Q: A lone tryptophan sits near one end of the binding site on this target, vacuolar protein sorting-associated protein 24 homolog 1 from Petrosaviidae.

The target sequence is: METVKSLLKPKPTPQQQLREWQRRLRNEGRNIDRQIRDVQREEKKVEKAIREAAKRNDMGSAKALAMEVVRSRKAVNRLYENKAQLNSISMHLGEIVGTNN

The starting design, a 93-residue minibinder, is: QAILFLTFATFLRLIRLAREFAEELRPLGADELARSVEAYVQSAERDAAQVARAFEELDSESGDHRVRRRFLYFRDPDGRRDLFRVFLTEEEQ

The predicted pose of the binder on its target:
């Protein structure tokens, strides 16, 4: 059984490998979008915590949380730039796959 | 803190994916694309380092010493893969 199944599963060709990578990179682009949304949702939670700390006059906590948001926004900007770079690679791969008919 | 952890974990996943892609590109002769992927890996590694420095800055202000262990392992250039694995283990421990 194992031997028969191996004979029925040929190794992917170079073109099939590149198409599978094209699919994986497109999926990762969508995963980055979801990740950015999740990070932005967490930023809103921290902003609410800042307001709550300020209402109870806990300005030490409010300041620490505000600094966390500022530093985290720099990291989010890196995610946006990373997404743009990944899209460029994905488009380049698509050109290669499309021209090798 | 969740923001920084989510962002760092994303960069590490993307670095691993891109390294696998680059390795599969070499035997296919797609050298220009392989160079683009390697440049992407280097850019993602720099971004992960910036996130790790943000952890170090927070640790200095908060007194949380876990960031120090992460930076120590992250700064071993000969063991980059080990640094990334240890950083994830510290997060997952």
């Amino acid at each position: 059984m194992e031997t028969v199944k191996s004979l029925l599963k040929p190794k992917p060709t170079p073109q099939q490998q590149l198409r599978e990578w094209q699919r994986r990179l497109r999926n990762e682009g969508r995963n980055i979008d979801r990740q950015i949304r999740d990070v932005q949702r967490e930023e809103k939670k921290v902003e609410k915590a800042i307001r709550e700390a300020a209402k109870r006059n806990d300005m030490g906590s409010a300041k620490a949380l505000a600094m966390e948001v500022v530093r985290s926004r720099k990291a989010v900007n890196r995610l946006y730039e990373n997404k743009a770079q990944l899209n460029s690679i994905s488009m380049h791969l698509g050109e290669i796959v499309g021209t090798n008919n | 803190q969740a923001i920084l952890f989510l962002t760092f974990a994303t960069f590490l996943r993307l670095i691993r994916l891109a390294r696998e892609f680059a390795e599969e590109l070499r035997p296919l002769g797609a050298d220009e694309l392989a160079r683009s992927v390697e440049a992407y890996v280097q850019s993602a590694e720099r971004d992960a380092a910036q996130v790790a420095r943000a952890f170090e800055e927070l640790d200095s202000e908060s007194g949380d010493h876990r960031v120090r262990r992460r930076f120590l392992y992250f700064r071993d250039p000969d063991g980059r893969r080990d640094l990334f694995r240890v950083f994830l283990t510290e997060e997952e421990q």

How do they fit together?

A: Every structure here is computed, and every effect comes from comparing predicted interfaces, with nothing measured. The binder's first two helices lie along the target's helices. They cover that tryptophan, W21, and a nonpolar strip including target V39, L79, I89 and L93, with salt bridges to target R24, E28, R71 and R78. Each mutant of the binder is made from, and compared with, the best design so far, called the baseline.

Q: What happens with F11L in helix 1 and E32Q in helix 2?

A: The pair is predicted to impair binding, so the baseline stays. Binder F11 rests against target R78, L79 and N82, whereas the smaller leucine only grazes N82. Binder E32 has just a faint contact with target H92 to lose. The missing ring is the likelier cause, though neither mutation is tested alone.

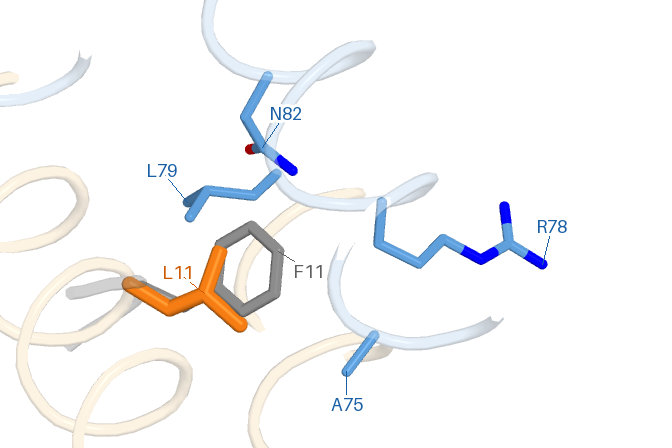
F11L beside target A75, R78, L79 and N82, with the old side chain gray, the new one orange and target residues blue. Here and below, any dashes link polar atoms that lie close in one sampled model; the text follows the consensus of the predictions, so the two can differ.

Q: And L4P in helix 1 with L58I in helix 2?

A: This mutant is also predicted to impair binding and is dropped. Binder position 4 makes little contact either way, and I58 keeps target R71 while adding E68. The binder's S43 loses its hydrogen bond to target Q85. Proline may disturb helix 1 here, but the contacts give no clear explanation.

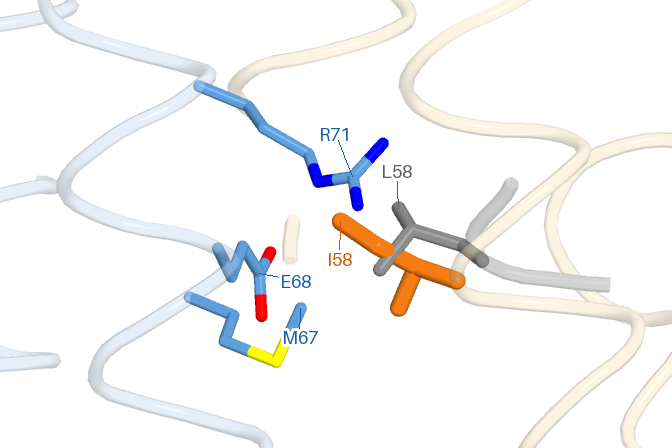
L58I with target M67, E68 and R71.

Q: What about L17F in helix 1 and Y40F in helix 2?

A: Together they are predicted to improve binding, and both enter the baseline. Binder L17 touches target W21 and E28, while the larger F17 lies across R24, L25 and E28. Binder F40 gives up tyrosine's hydrogen bond to target N82 but stays against N82, Q85 and L86. Fuller nonpolar packing may outweigh that loss, although the credit cannot be divided.

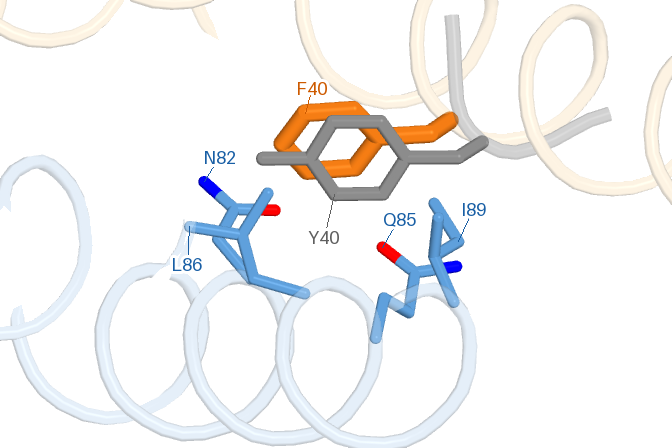
Y40F among target N82, Q85, L86 and I89.

Q: Does V37T, in helix 2, make a difference?

A: Predicted binding is about the same, so valine stays. Threonine is similar in size but more polar, and it only brushes target I89, which valine sits against. That contact appears to tolerate some loosening.

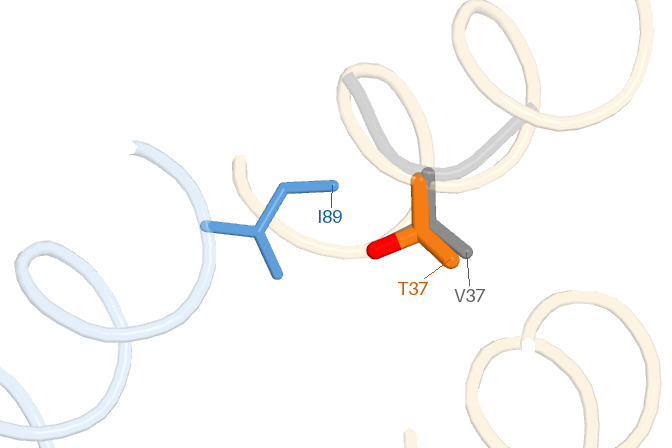
V37T next to target I89.

Q: How does I3P fare at the start of helix 1?

A: It is predicted to improve binding and joins the baseline. Isoleucine contacts target E42 and S72; proline keeps both and adds E43, V46 and E68. The neighboring binder L4 also settles against target R71 and S72, although binder Q1 loses a backbone hydrogen bond. Proline is often comfortable in a helix's first turn, and its compact ring may seat this end more snugly.

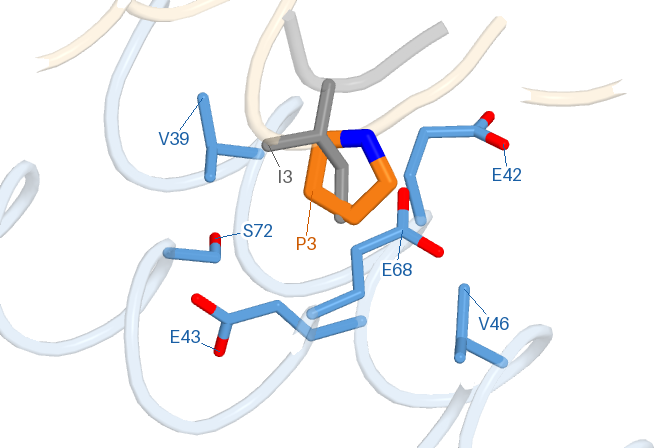
I3P with target V39, E42, E43, V46, E68 and S72.

Q: What does E24D do, late in helix 1?

A: It leaves predicted binding essentially unchanged and is not kept. Aspartate, like glutamate, touches target W21 and hydrogen-bonds to it, so the shorter acid seems able to do the same job.

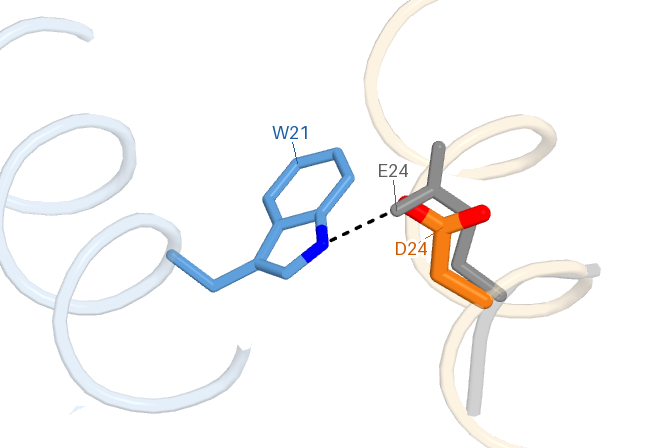
E24D beside target W21.

Q: And P3R, back at the start of that helix?

A: It is predicted to impair binding severely, so proline stays. Arginine finds no lasting contact in the patch that proline occupies, and binder L6 and T7 both come away from target V39. Target E42, E43 and E68 might seem to invite a positive charge, but fit apparently matters more here.

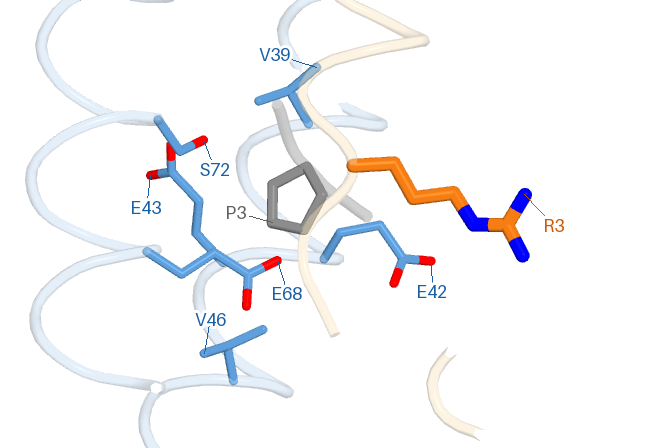
P3R with target V39, E42, E43, V46, E68 and S72.

Q: What comes of D64S in helix 3?

A: Little change in binding is predicted, and the baseline stands. Binder D64 hydrogen-bonds to target S61 but lies near the like charge of target D58. Serine has neither interaction, so the loss and the relief may cancel.

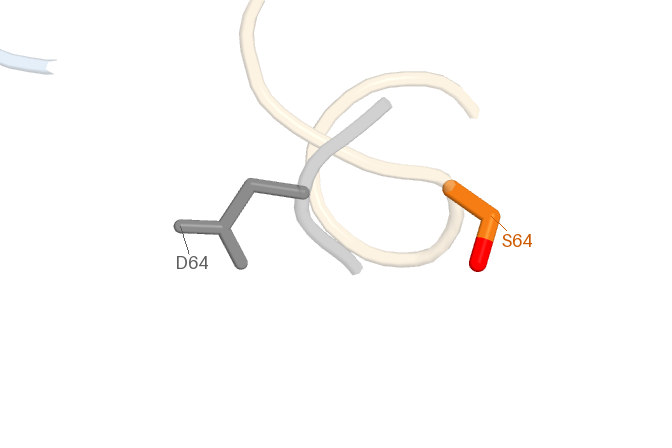
D64S, with the old binder laid onto the new pose and no target residue near enough to draw.

Q: Suppose helix 1 takes P3L, F17L, E24D and P27G together?

A: That is predicted to impair binding greatly, and none is kept. Binder L3 retains proline's partners and adds target V39 and V69, so touching more residues is no guarantee of a better design. Binder L17 loses target R24 and L25, D24 still holds target W21, and position 27 stays off the interface. E24D is neutral alone, which points toward the lost aromatic ring or the backbone effects of replacing the prolines.

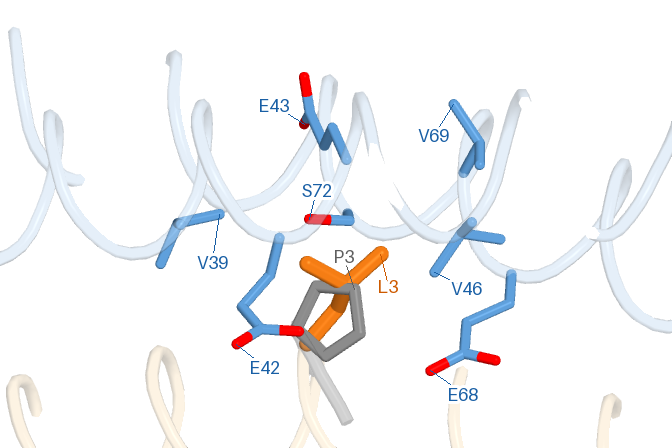
P3L among target V39, E42, E43, V46, E68, V69 and S72.

Q: What about Q1E, L4I, L33N and D64E, spread along the binder?

A: The set is predicted to impair binding sharply and is discarded. The mutant cannot be placed reliably on the target, so its contacts are unknown. In the baseline, L33 of binder helix 2 sits against target H92, L93 and I96. Polar asparagine would plausibly suit that largely nonpolar patch poorly, but the other mutations may contribute.

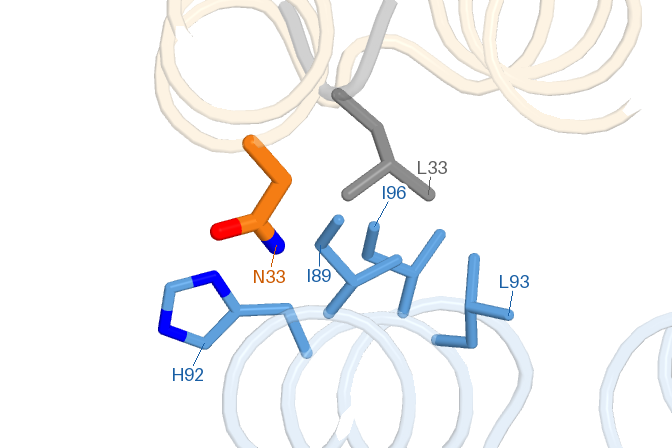
L33N with target I89, H92, L93 and I96.

Q: How do E20K, D47E, L58Y and R66W work out?

A: They are predicted to impair binding, leaving the baseline as it is. In helix 1, binder K20 forfeits the salt bridge to target R24. In helix 2, binder E47 loses the bridge to target R78 and approaches the like charge of target E81. Binder Y58 gains hydrogen bonds to the backbone of target A64 and E68, while W66 makes no stable contact. The lost charge pairs may outweigh those gains.

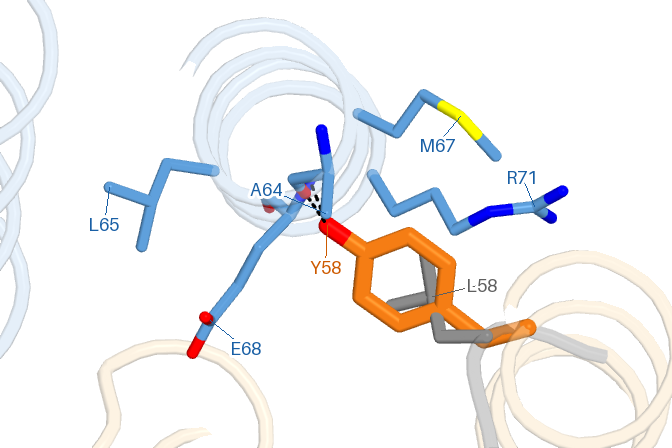
L58Y beside target A64, L65, M67, E68 and R71.

Q: And A54V alone, in helix 2?

A: Binding is predicted to stay about level, and alanine is retained. Either side chain touches target R71. With valine, binder E57 loses its salt bridge to that arginine, and the added bulk brings no evident benefit.

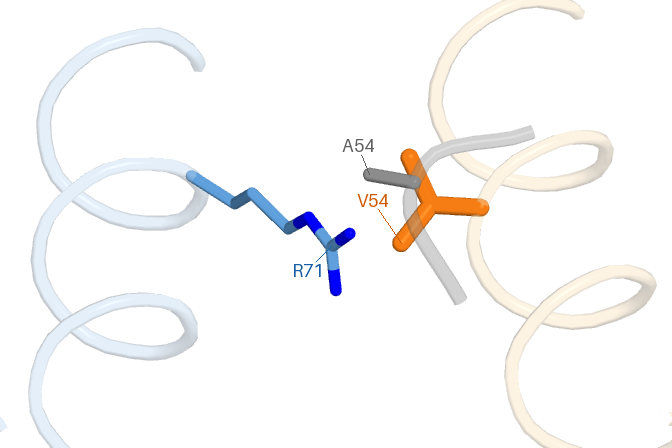
A54V next to target R71.

Q: What follows from F11W in helix 1 with L33I in helix 2?

A: These are predicted to impair binding and are set aside. Binder W11 keeps target A75, R78 and L79 and adds a hydrogen bond to N82, while I33 keeps leucine's partners. Elsewhere, binder D47 loses its own bond to target N82, and binder F40 loses target I89. The bigger ring or the altered branching may nudge helix 2, though the mutated residues' contacts do not explain the result.

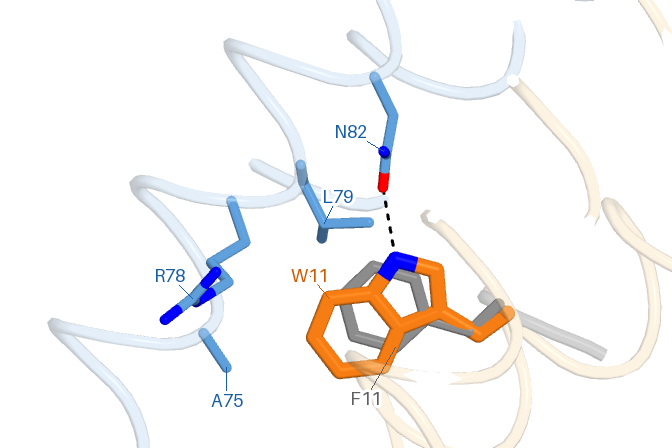
F11W with target A75, R78, L79 and N82.

Q: What about L4Y and F21L, both in helix 1?

A: This pair is predicted to impair binding too, so neither is adopted. Binder Y4 trades target E68 for A75, keeping R71 and S72. Binder F21 spans target W21, L25 and L93, but leucine falls short of L93. That lost reach is a plausible cause, though tyrosine could share the blame.

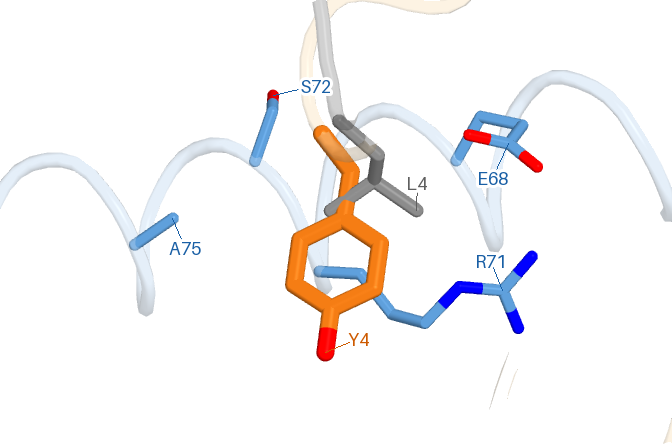
L4Y beside target E68, R71, S72 and A75.

Q: How does A2W behave in the opening loop?

A: It has no appreciable effect on predicted binding and is not carried forward. Alanine and tryptophan both merely skim target E68, suggesting there is no pocket here for a large ring.

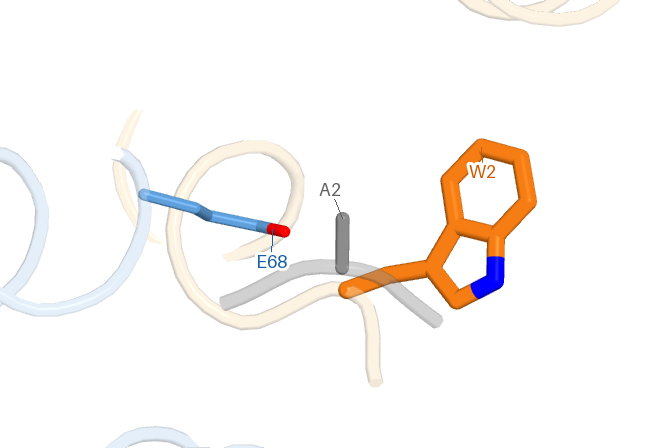
A2W near target E68.

Q: And the combination of Q1H, L6V, D47S and A54Y?

A: It is predicted to impair binding, and the baseline holds. Binder H1 gains hydrogen bonds to target E68, and Y54 reaches target K74. However, the shorter binder V6 loses target E42, and S47 replaces the salt bridge to target R78 with a hydrogen bond. Losing reach in helix 1 and charge in helix 2 may cost more than the additions return.

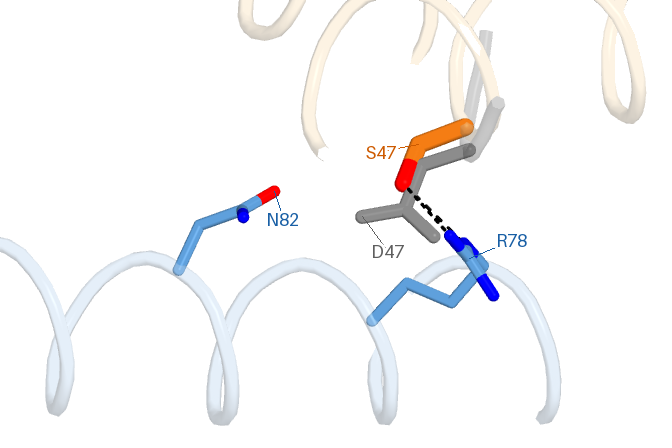
D47S with target R78 and N82.

Q: What happens with L6M, S36Q, V67A and R70E?

A: This mutant is predicted to improve binding and becomes the baseline. In helix 1, binder M6 adds target D38 to V39 and E42. In helix 2, binder S36 hardly reaches target I89, whereas Q36 lies against it and hydrogen-bonds to target S88 and H92. In helix 3, A67 loses contact with target S61 and A64, and E70 loses the salt bridge to target E68. The longer side chains at 6 and 36 may more than compensate, but no mutation is isolated.

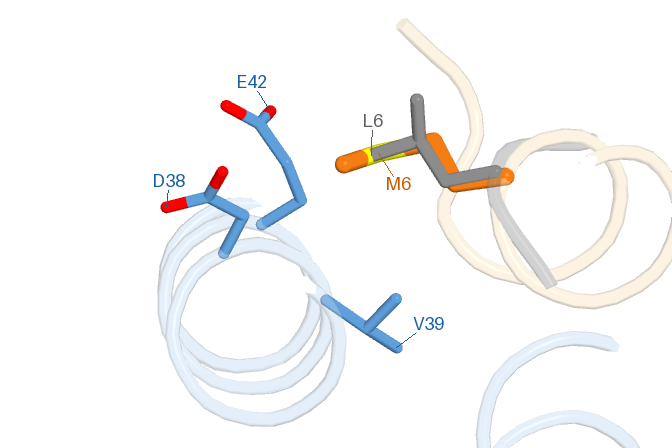
L6M beside target D38, V39 and E42.

Q: What do Q36M and D47E do in helix 2?

A: They are predicted to impair binding and are left out. Binder M36 touches target I89 and H92 but lacks glutamine's hydrogen bonds. Binder E47 keeps the salt bridge to target R78 this time. That makes the missing amide a reasonable suspect, although the longer acid may also fit less well.

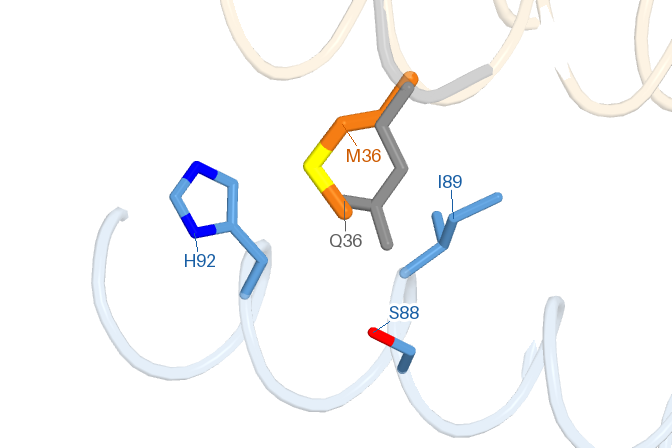
Q36M with target S88, I89 and H92.

Q: And E24D in helix 1 with E32D in helix 2?

A: Predicted binding hardly moves, so the baseline is unchanged. Binder D24 hydrogen-bonds to target Q17 as well as W21, while D32 largely withdraws from target H92. These shifts may offset each other or simply matter little.

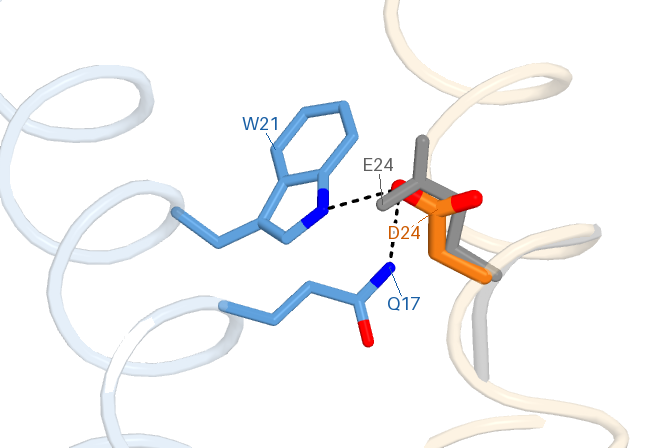
E24D beside target Q17 and W21.

Q: Which design comes out best overall?

A: The one carrying I3P, L6M, L17F, S36Q, Y40F, V67A and R70E. Together these are predicted to improve binding greatly over the start, and the interface is modelled with confidence.

Its sequence is: QAPLFMTFATFLRLIRFAREFAEELRPLGADELARQVEAFVQSAERDAAQVARAFEELDSESGDHRARREFLYFRDPDGRRDLFRVFLTEEEQ

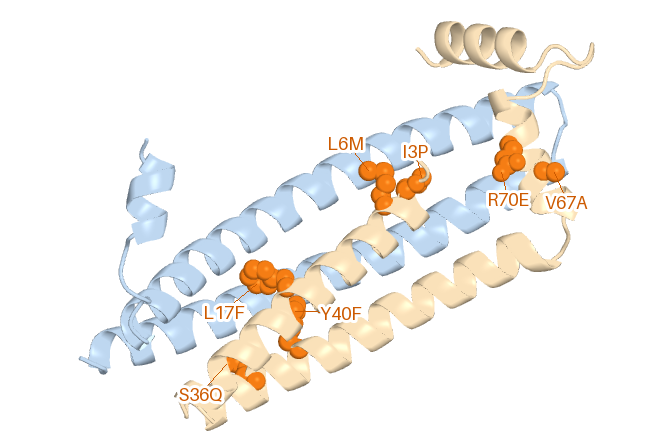
The whole final complex, with the target pale blue, the binder pale orange and side chains that differ from the start as orange spheres.

Q: So what does this target want from a binder?

A: The predictions favor two helices with a nonpolar face and polar partners along its edges. The clearest single preference is proline at binder position 3, against target E42, E43, V46 and S72. Evidence from combined mutations supports phenylalanine at binder 17 and 21 around target W21 and L25, at 11 against target L79, and at 40 against target L86. It also supports leucine at binder 33 by target L93 and I96, and methionine at 6 over target V39.

Along the edges, the favored design has glutamine at binder 36 to bond with target S88 and H92, glutamate at 20 for target R24, and aspartate at 47 for target R78. Either acid serves at binder 24, beside target W21.

The predictions argue most directly against arginine at binder 3. With less certainty, they discourage shrinking the phenylalanines at 11, 17 and 21, making 33 polar, or giving up the acids at 20 and 47. Extra bulk at binder 2 or 54 brings no predicted gain on its own.